User: The target is the 30S ribosomal protein S24e from an archaeon, possibly a single domain of it. Both chains are numbered sequentially.
Target sequence: MKFTLNSYNSLLHRHDVIAKKNYPSNPGLSVVREDIAKHFDKPIDCVVVVAIRGSFGSSEFVLEARVYDSVENLQSIEPKLKIKKGATNG
Starting nanobody sequence: QVQLQESGGGLVQAGGSLRLSCAVSGISSSSVDMYWYRQAPGKQRELVAIILKNGKTPYADSAKGRFTISRDNTKNTVYLQMDNLKPEDTAVYYCNAEYDFEEYWGQGTQVTVSS

Backbone model:
Amino acid sequence: MKFTLNSYNSLLHRHDVIAKKNYPSNPGLSVVREDIAKHFDKPIDCVVVVAIRGSFGSSEFVLEARVYDSVENLQSIEPKLKIKKGATNG
Amino acid sequence: QVQLQESGGGLVQAGGSLRLSCAVSGISSSSVDMYWYRQAPGKQRELVAIILKNGKTPYADSAKGRFTISRDNTKNTVYLQMDNLKPEDTAVYYCNAEYDFEEYWGQGTQVTVSS
């Protein structure tokens, strides 16, 4: 994995990451999240994959991610989709 | 084609105020997190303030209570209001954003605070 950005954001308690890695096919969010979590020795719950970009005819993918110090830091910053189960109103 | 351009720096006496502007082109400033950094001579560049997409605005301890980051979506511009300036605030101030797997920096604006 080659990093073009790997900087610690002390205000948000996270690493901001842009990296390149070769995959045999489009890896999907789960594979990338696990790869980044393993690289930083962090639980996957501390990792947000922002985007994955491939190029035609290339096995190289560009990855954008955030690696938080803790799940609590992640939850305080990242937006959450709140879904009410059983709700019938709009 | 994303470009960031800072302005509003200058020379000010201690206790004074300045408002820095970061004009954003090529993207909407509200679609990304926007950052202000500063770098004093002989020191490492340091993060000063963030305005997140969700509107939260975390600050460095050195800036809390004195600096305010804000965004004007109609002008596609991010501001850093700096009040009660001190000589230790003397630095080149940079705005920064990450978009579409790239990091963008402005050219910087010099702020000099005289005692």
Structures and outcomes here are all computed, taken from a model's interface score and not from any measurement. How would Tyr35→Trp/Tyr59→Glu, in the binder's first and second binding loops (CDR1 and CDR2), change its engagement with the target?

Advisor: The swap is predicted to weaken engagement, so the starting design stays the current lead. Neither it nor the variant gets a placement the model trusts, so there are no reliable contacts at 35 or 59 to compare. The result stands without a structural explanation, and the two changes can't be separated.

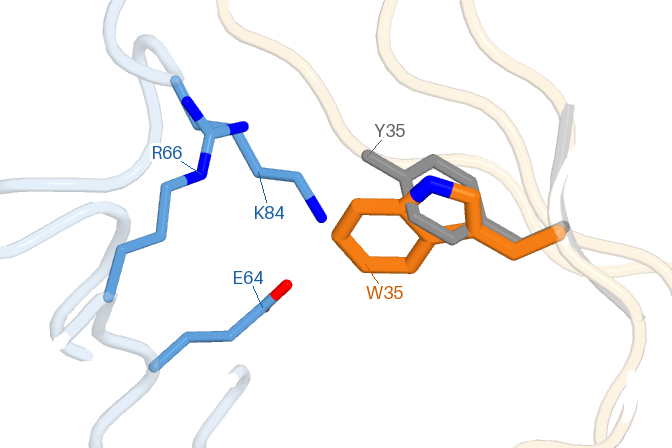
Close-up of binder Tyr35→Trp, old side chain gray and new one orange, with the old binder laid onto the new pose and target residues Glu64, Arg66 and Lys84 in blue. Throughout, dashed lines are the polar contacts of just the one model drawn; the text counts only contacts that most of the models share.

User: Any binding penalty from Tyr99→Trp/Glu103→Gln, both in the third loop, CDR3?

Advisor: None is predicted; it's a bonus, and this design becomes the current lead. The binder now has a usable modelled pose. In it, Gln103 rests against the target's Leu5, while Trp99 makes no lasting contact. Losing a negative charge beside a greasy leucine may help, but the swaps arrive together, so neither can claim the gain.

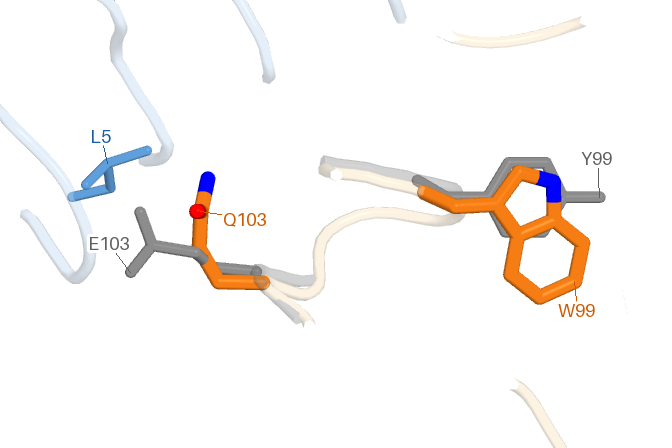
Close-up of binder Glu103→Gln and Tyr99→Trp, with target residue Leu5.

User: Characterise the effect of Phe101→Asp, also in CDR3, on binding to the target.

Advisor: Very unfavourable: predicted binding suffers badly, and the current lead stays. In the lead, Phe101 lies against the target's Ala51, Ile52, Arg53, Val62, Leu63 and Glu64. With Asp101 the model no longer finds a reliable pose. The likely reason is that a small, charged side chain can't replace a large aromatic one on a largely hydrophobic patch.

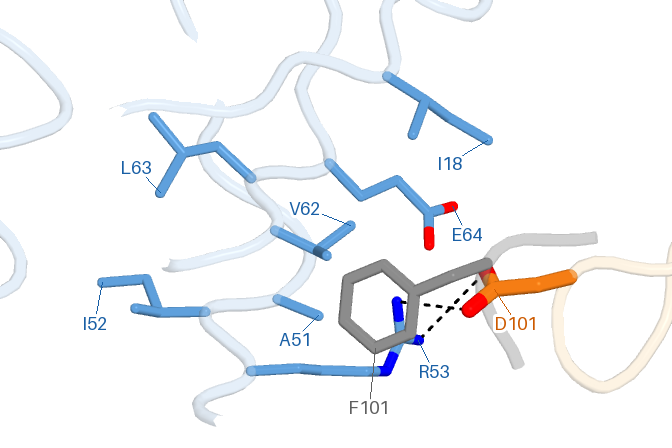
Close-up of binder Phe101→Asp, with target residues Ile18, Ala51, Ile52, Arg53, Val62, Leu63 and Glu64.

User: How would Tyr59→Trp, in CDR2, change the binder's engagement?

Advisor: It is predicted to weaken engagement severely, so the lead is unchanged. Tyr59 only grazes the target's Leu11, yet with Trp59 the trusted pose is gone. So slight a contact doesn't explain so large a loss.

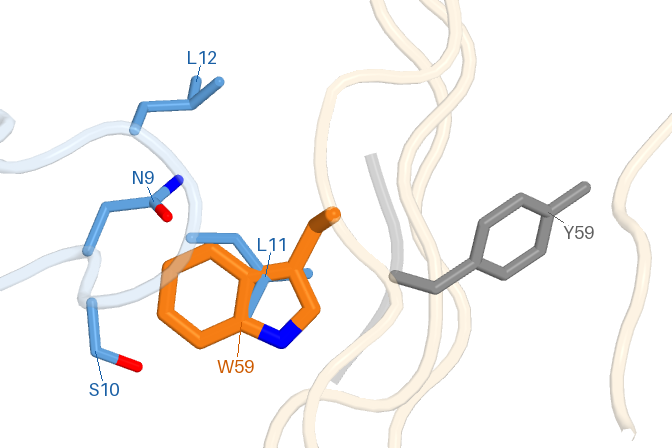
Close-up of binder Tyr59→Trp, the variant laid onto the earlier design's pose, with target residues Asn9, Ser10, Leu11 and Leu12.

User: Any binding penalty from Asp100→Leu/Gln103→Pro in CDR3?

Advisor: Yes, a large predicted penalty, and the lead stays. Before the swap, Asp100 forms a salt bridge with the target's Arg53 and also hydrogen-bonds to it through its backbone, while Gln103 sits on Leu5. Afterwards neither contact can be modelled with confidence. Leucine has no charge to offer Arg53, which may contribute, but the pair doesn't show which change matters more.

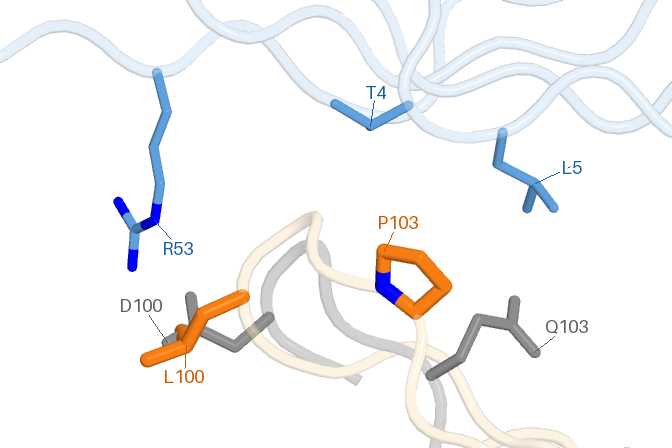
Close-up of binder Asp100→Leu and Gln103→Pro, with target residues Thr4, Leu5 and Arg53.

User: Characterise the effect of Tyr35→Arg/Phe101→Leu on binding.

Advisor: Very unfavourable: predicted binding drops sharply, and the lead holds. Tyr35 in CDR1 lightly touches the target's Asn9, Arg14 and Asp16, whereas Phe101 covers the broad patch from Ala51 to Glu64. The variant has no dependable pose. Leucine is smaller than phenylalanine and lacks its ring, so it may cover that patch less well, though Arg35 could equally be at fault.

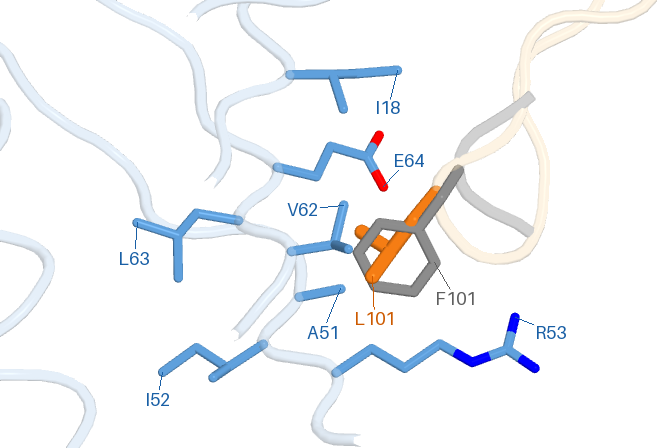
Close-up of binder Phe101→Leu, with target residues Ile18, Ala51, Ile52, Arg53, Val62, Leu63 and Glu64.

User: How would Ser29→Ala/Tyr35→Asp, both in CDR1, change engagement?

Advisor: It is predicted to strengthen engagement, and this design takes over as the current lead. The contacts don't say why. Residue 29 has no lasting contact before or after, and Asp35 gives up the light touches Tyr35 made on Asn9, Arg14 and Asp16. The benefit belongs to the pair.

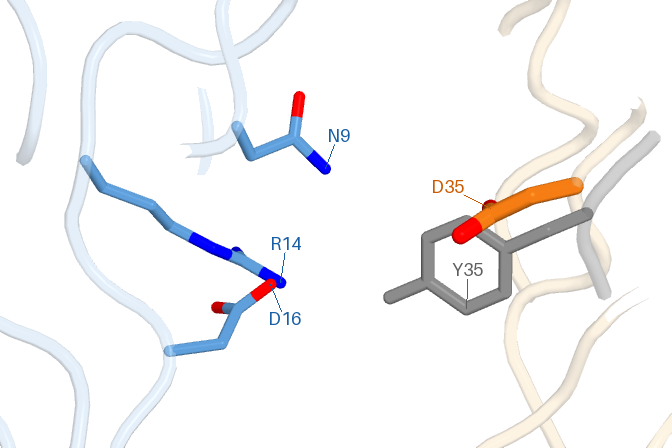
Close-up of binder Tyr35→Asp, with target residues Asn9, Arg14 and Asp16.

User: Any binding penalty from Phe101→Met?

Advisor: None predicted, and no bonus either: the two designs come out about level, and the lead keeps Phe101. Met101 still covers Ala51, Arg53, Val62, Leu63 and Glu64 on the target, losing only Ile52. Methionine is also large and hydrophobic, which probably explains why it is tolerated.

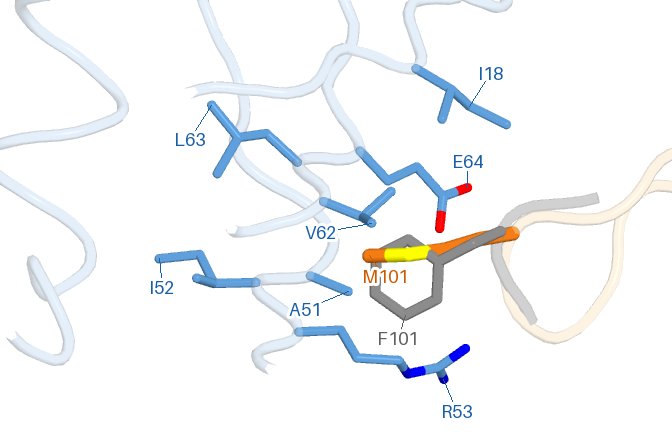
Close-up of binder Phe101→Met, with target residues Ile18, Ala51, Ile52, Arg53, Val62, Leu63 and Glu64.

User: Characterise the effect of Ile50→Thr/Tyr59→Met in CDR2.

Advisor: Very unfavourable: binding is predicted to suffer heavily, and the lead stays. Ile50 nestles against the target's Leu11 and Leu12, while Tyr59 just brushes Leu11. After the swap, no pose is reliable. Threonine is more polar than isoleucine and so probably a poorer partner for two leucines, but the change at 59 clouds the verdict.

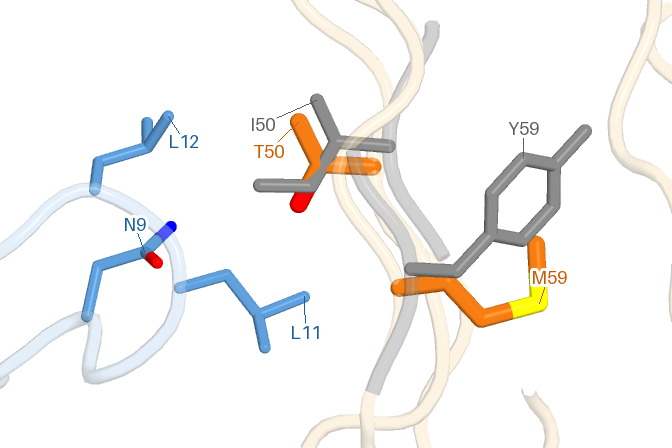
Close-up of binder Ile50→Thr and Tyr59→Met, with target residues Asn9, Leu11 and Leu12.

User: How would Ile50→Ser on its own change engagement?

Advisor: It is predicted to weaken engagement greatly, leaving the lead in place. This time only residue 50 changes, so the loss is its own. Ile50's contacts with Leu11 and Leu12 can no longer be modelled reliably. Serine is small and polar, and it probably gives those leucines too little hydrophobic surface.

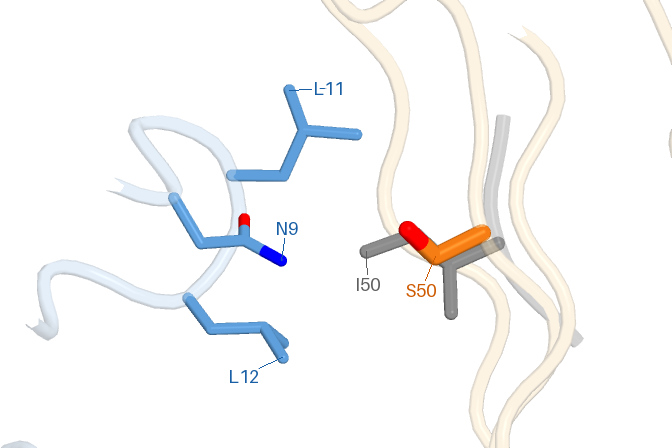
Close-up of binder Ile50→Ser, with target residues Asn9, Leu11 and Leu12.

User: Any binding penalty from Asp100→Gly/Phe101→Ser?

Advisor: Yes, a heavy one by prediction, and the lead is unchanged. The swap removes both the side chain that pairs with the target's Arg53 and the aromatic ring on the Ala51–Glu64 patch, and confidence in the pose goes too. Serine is small and polar where Phe and Met both work, so it is a plausible culprit, but the share due to Gly100 is unknown.

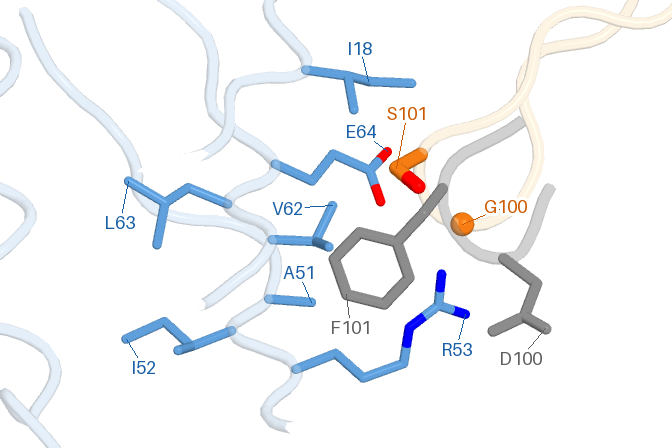
Close-up of binder Phe101→Ser and Asp100→Gly, the variant laid onto the earlier design's pose, with target residues Ile18, Ala51, Ile52, Arg53, Val62, Leu63 and Glu64.

User: Characterise the effect of Phe101→Tyr, which keeps the ring and adds a hydroxyl.

Advisor: Very unfavourable: predicted binding falls far below the lead, which stays. Phe101's contacts across Ala51, Ile52, Arg53, Val62, Leu63 and Glu64 give way to a pose the model doesn't trust. Since the ring is kept, the added polar hydroxyl is the likely problem. That fits with methionine, which has no hydroxyl, being tolerated here.

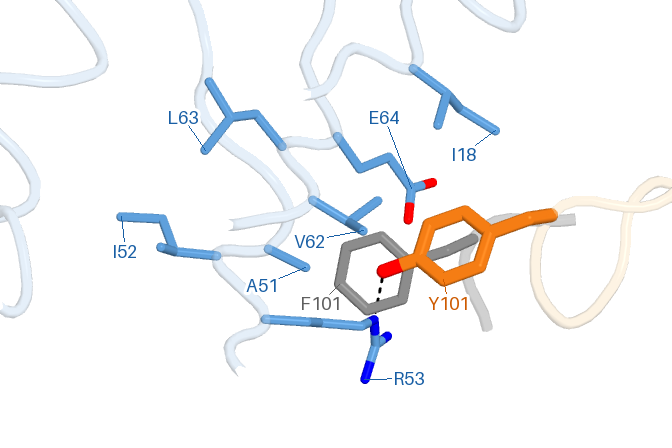
Close-up of binder Phe101→Tyr, with target residues Ile18, Ala51, Ile52, Arg53, Val62, Leu63 and Glu64.

User: How would Leu52→Tyr/Glu98→Arg, in CDR2 and CDR3, change engagement?

Advisor: It is predicted to weaken engagement drastically, so the lead remains. Leu52 packs against the target's Leu12. Glu98 leans on Leu5 but lies close to Asp16 and Glu64, which carry the same negative charge. Arg98 reverses the binder's charge there, yet the pair still loses its credible pose. Which swap does the damage is unclear.

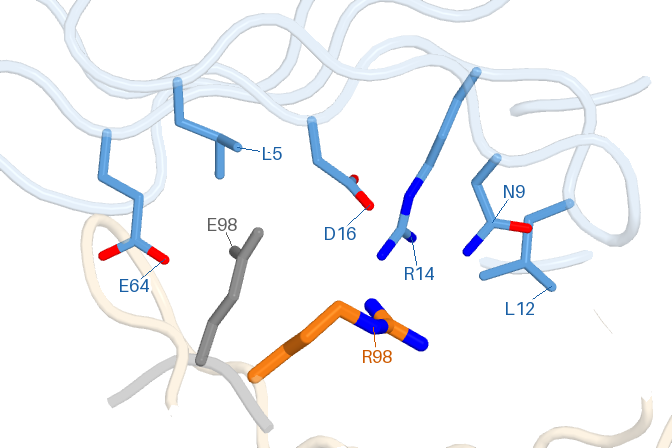
Close-up of binder Glu98→Arg, the variant laid onto the earlier design's pose, with target residues Leu5, Asn9, Leu12, Arg14, Asp16 and Glu64.

User: Any binding penalty from Leu52→Asn/Phe101→Tyr?

Advisor: Yes, a large predicted penalty, and the lead stays. Phe101→Tyr is already very costly alone, so it may account for the whole result. Asn52 would put a polar side chain where Leu52 meets Leu12, which looks unpromising, but this design can't show what that costs.

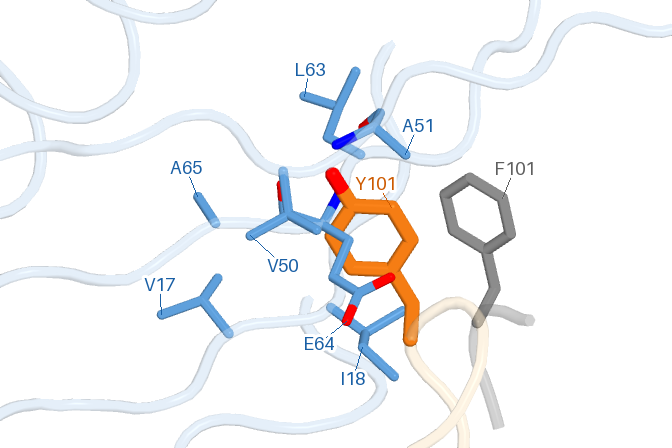
Close-up of binder Phe101→Tyr, the variant laid onto the earlier design's pose, with target residues Val17, Ile18, Val50, Ala51, Leu63, Glu64 and Ala65.

User: Characterise the effect of Tyr59→Leu/Phe101→Tyr.

Advisor: Very unfavourable: binding is again predicted to be far worse, and the lead is kept. Tyr101 alone could explain it. All that can be said of Leu59, which replaces a side chain that only skims Leu11, is that it doesn't rescue the design.

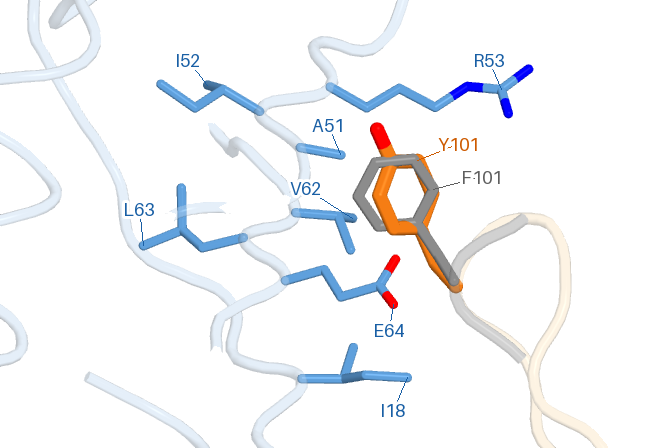
Close-up of binder Phe101→Tyr, with target residues Ile18, Ala51, Ile52, Arg53, Val62, Leu63 and Glu64.

User: How would Ile50→Leu/Asp100→Glu, two conservative swaps, change engagement?

Advisor: It is predicted to weaken engagement markedly, and the lead stays. Yet many contacts survive. Leu50 still packs on Leu11 and Leu12, and Phe101 even adds Ile18. Glu100 keeps the negative charge but not the salt bridge with Arg53, though its backbone hydrogen-bonds to that residue. These shifts don't clearly explain so large a drop.

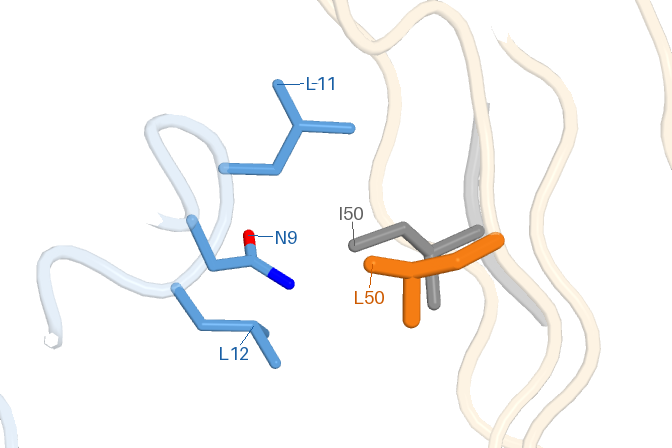
Close-up of binder Ile50→Leu, with target residues Asn9, Leu11 and Leu12.

User: Any binding penalty from Glu98→Ile?

Advisor: None predicted; it's a large bonus, and this design becomes the current lead. Ile98 keeps the contact with the target's Leu5 and also packs on Asp16. The swap takes a negative charge away from Asp16 and Glu64, which probably relieves repulsion, and it offers Leu5 a greasier partner. Elsewhere, Phe101 gains a backbone hydrogen bond to Glu64, while Asp100 loses its salt bridge with Arg53. That salt bridge is evidently not essential to a good prediction.

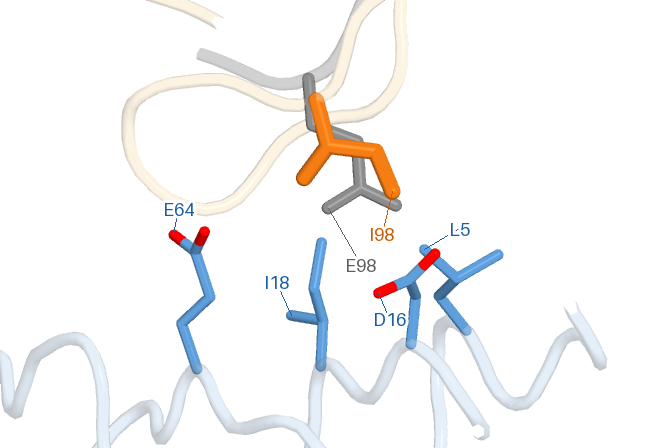
Close-up of binder Glu98→Ile, with target residues Leu5, Asp16, Ile18 and Glu64.

User: Which design is best overall, and how does it hold on?

Advisor: The last one, with Ser29→Ala, Tyr35→Asp, Glu98→Ile, Tyr99→Trp and Glu103→Gln relative to the start. It is predicted to be far better than the starting design, with a confident modelled interface.
Final binder sequence: QVQLQESGGGLVQAGGSLRLSCAVSGISASSVDMDWYRQAPGKQRELVAIILKNGKTPYADSAKGRFTISRDNTKNTVYLQMDNLKPEDTAVYYCNAIWDFEQYWGQGTQVTVSS

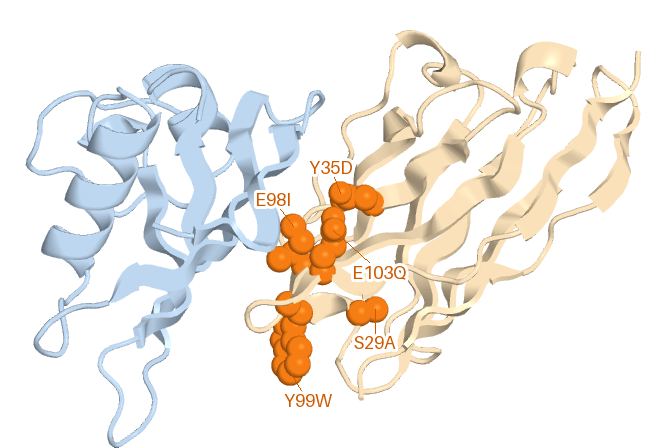
The whole final complex, target in pale blue and binder in pale orange, with the side chains that differ from the start shown as orange spheres.

Its Phe101 covers the target's Ala51–Arg53 and Val62–Glu64 strands. Ile50, Leu52, Leu47 and Pro58 gather around Leu11 and Leu12, with Leu52 also reaching Ile77. Ile98 and Gln103 meet Leu5. At the edges, Asp33 forms a salt bridge with Arg14, and Lys56 hydrogen-bonds to the backbone of Ser76.

User: So what does this target want from a binder?

Advisor: The predictions favor a hydrophobic core with a few well-placed polar contacts around it. Position 101 needs a large side chain without a hydroxyl or charge: Phe and Met score about alike, while Tyr and Asp each fail alone. Leu and Ser fail there too, but only alongside other changes.

Position 50 favors Ile against Leu11 and Leu12. Ser fails alone and Thr fails in a pair; Leu keeps the contacts, but its paired design still drops. At 98, uncharged, hydrophobic Ile beats Glu beside Leu5, Asp16 and Glu64, and Arg fares badly in a pair. Leu52 is best kept, though Tyr and Asn were only tried there in company.

Position 59 is best left as Tyr, since Trp fails alone for reasons the contacts don't reveal. Gln103 and Asp35 belong to improved designs, but their separate contributions are unknown. Asp100 is also worth keeping: every replacement fails, though always in a pair, and its salt bridge proves dispensable. Asp33, Lys56, Leu47 and Pro58 make contacts in the final model but are never varied, so their importance remains open.

Above all, the predictions advise against putting polar or charged groups onto the hydrophobic patches, or negative charge near Asp16 and Glu64.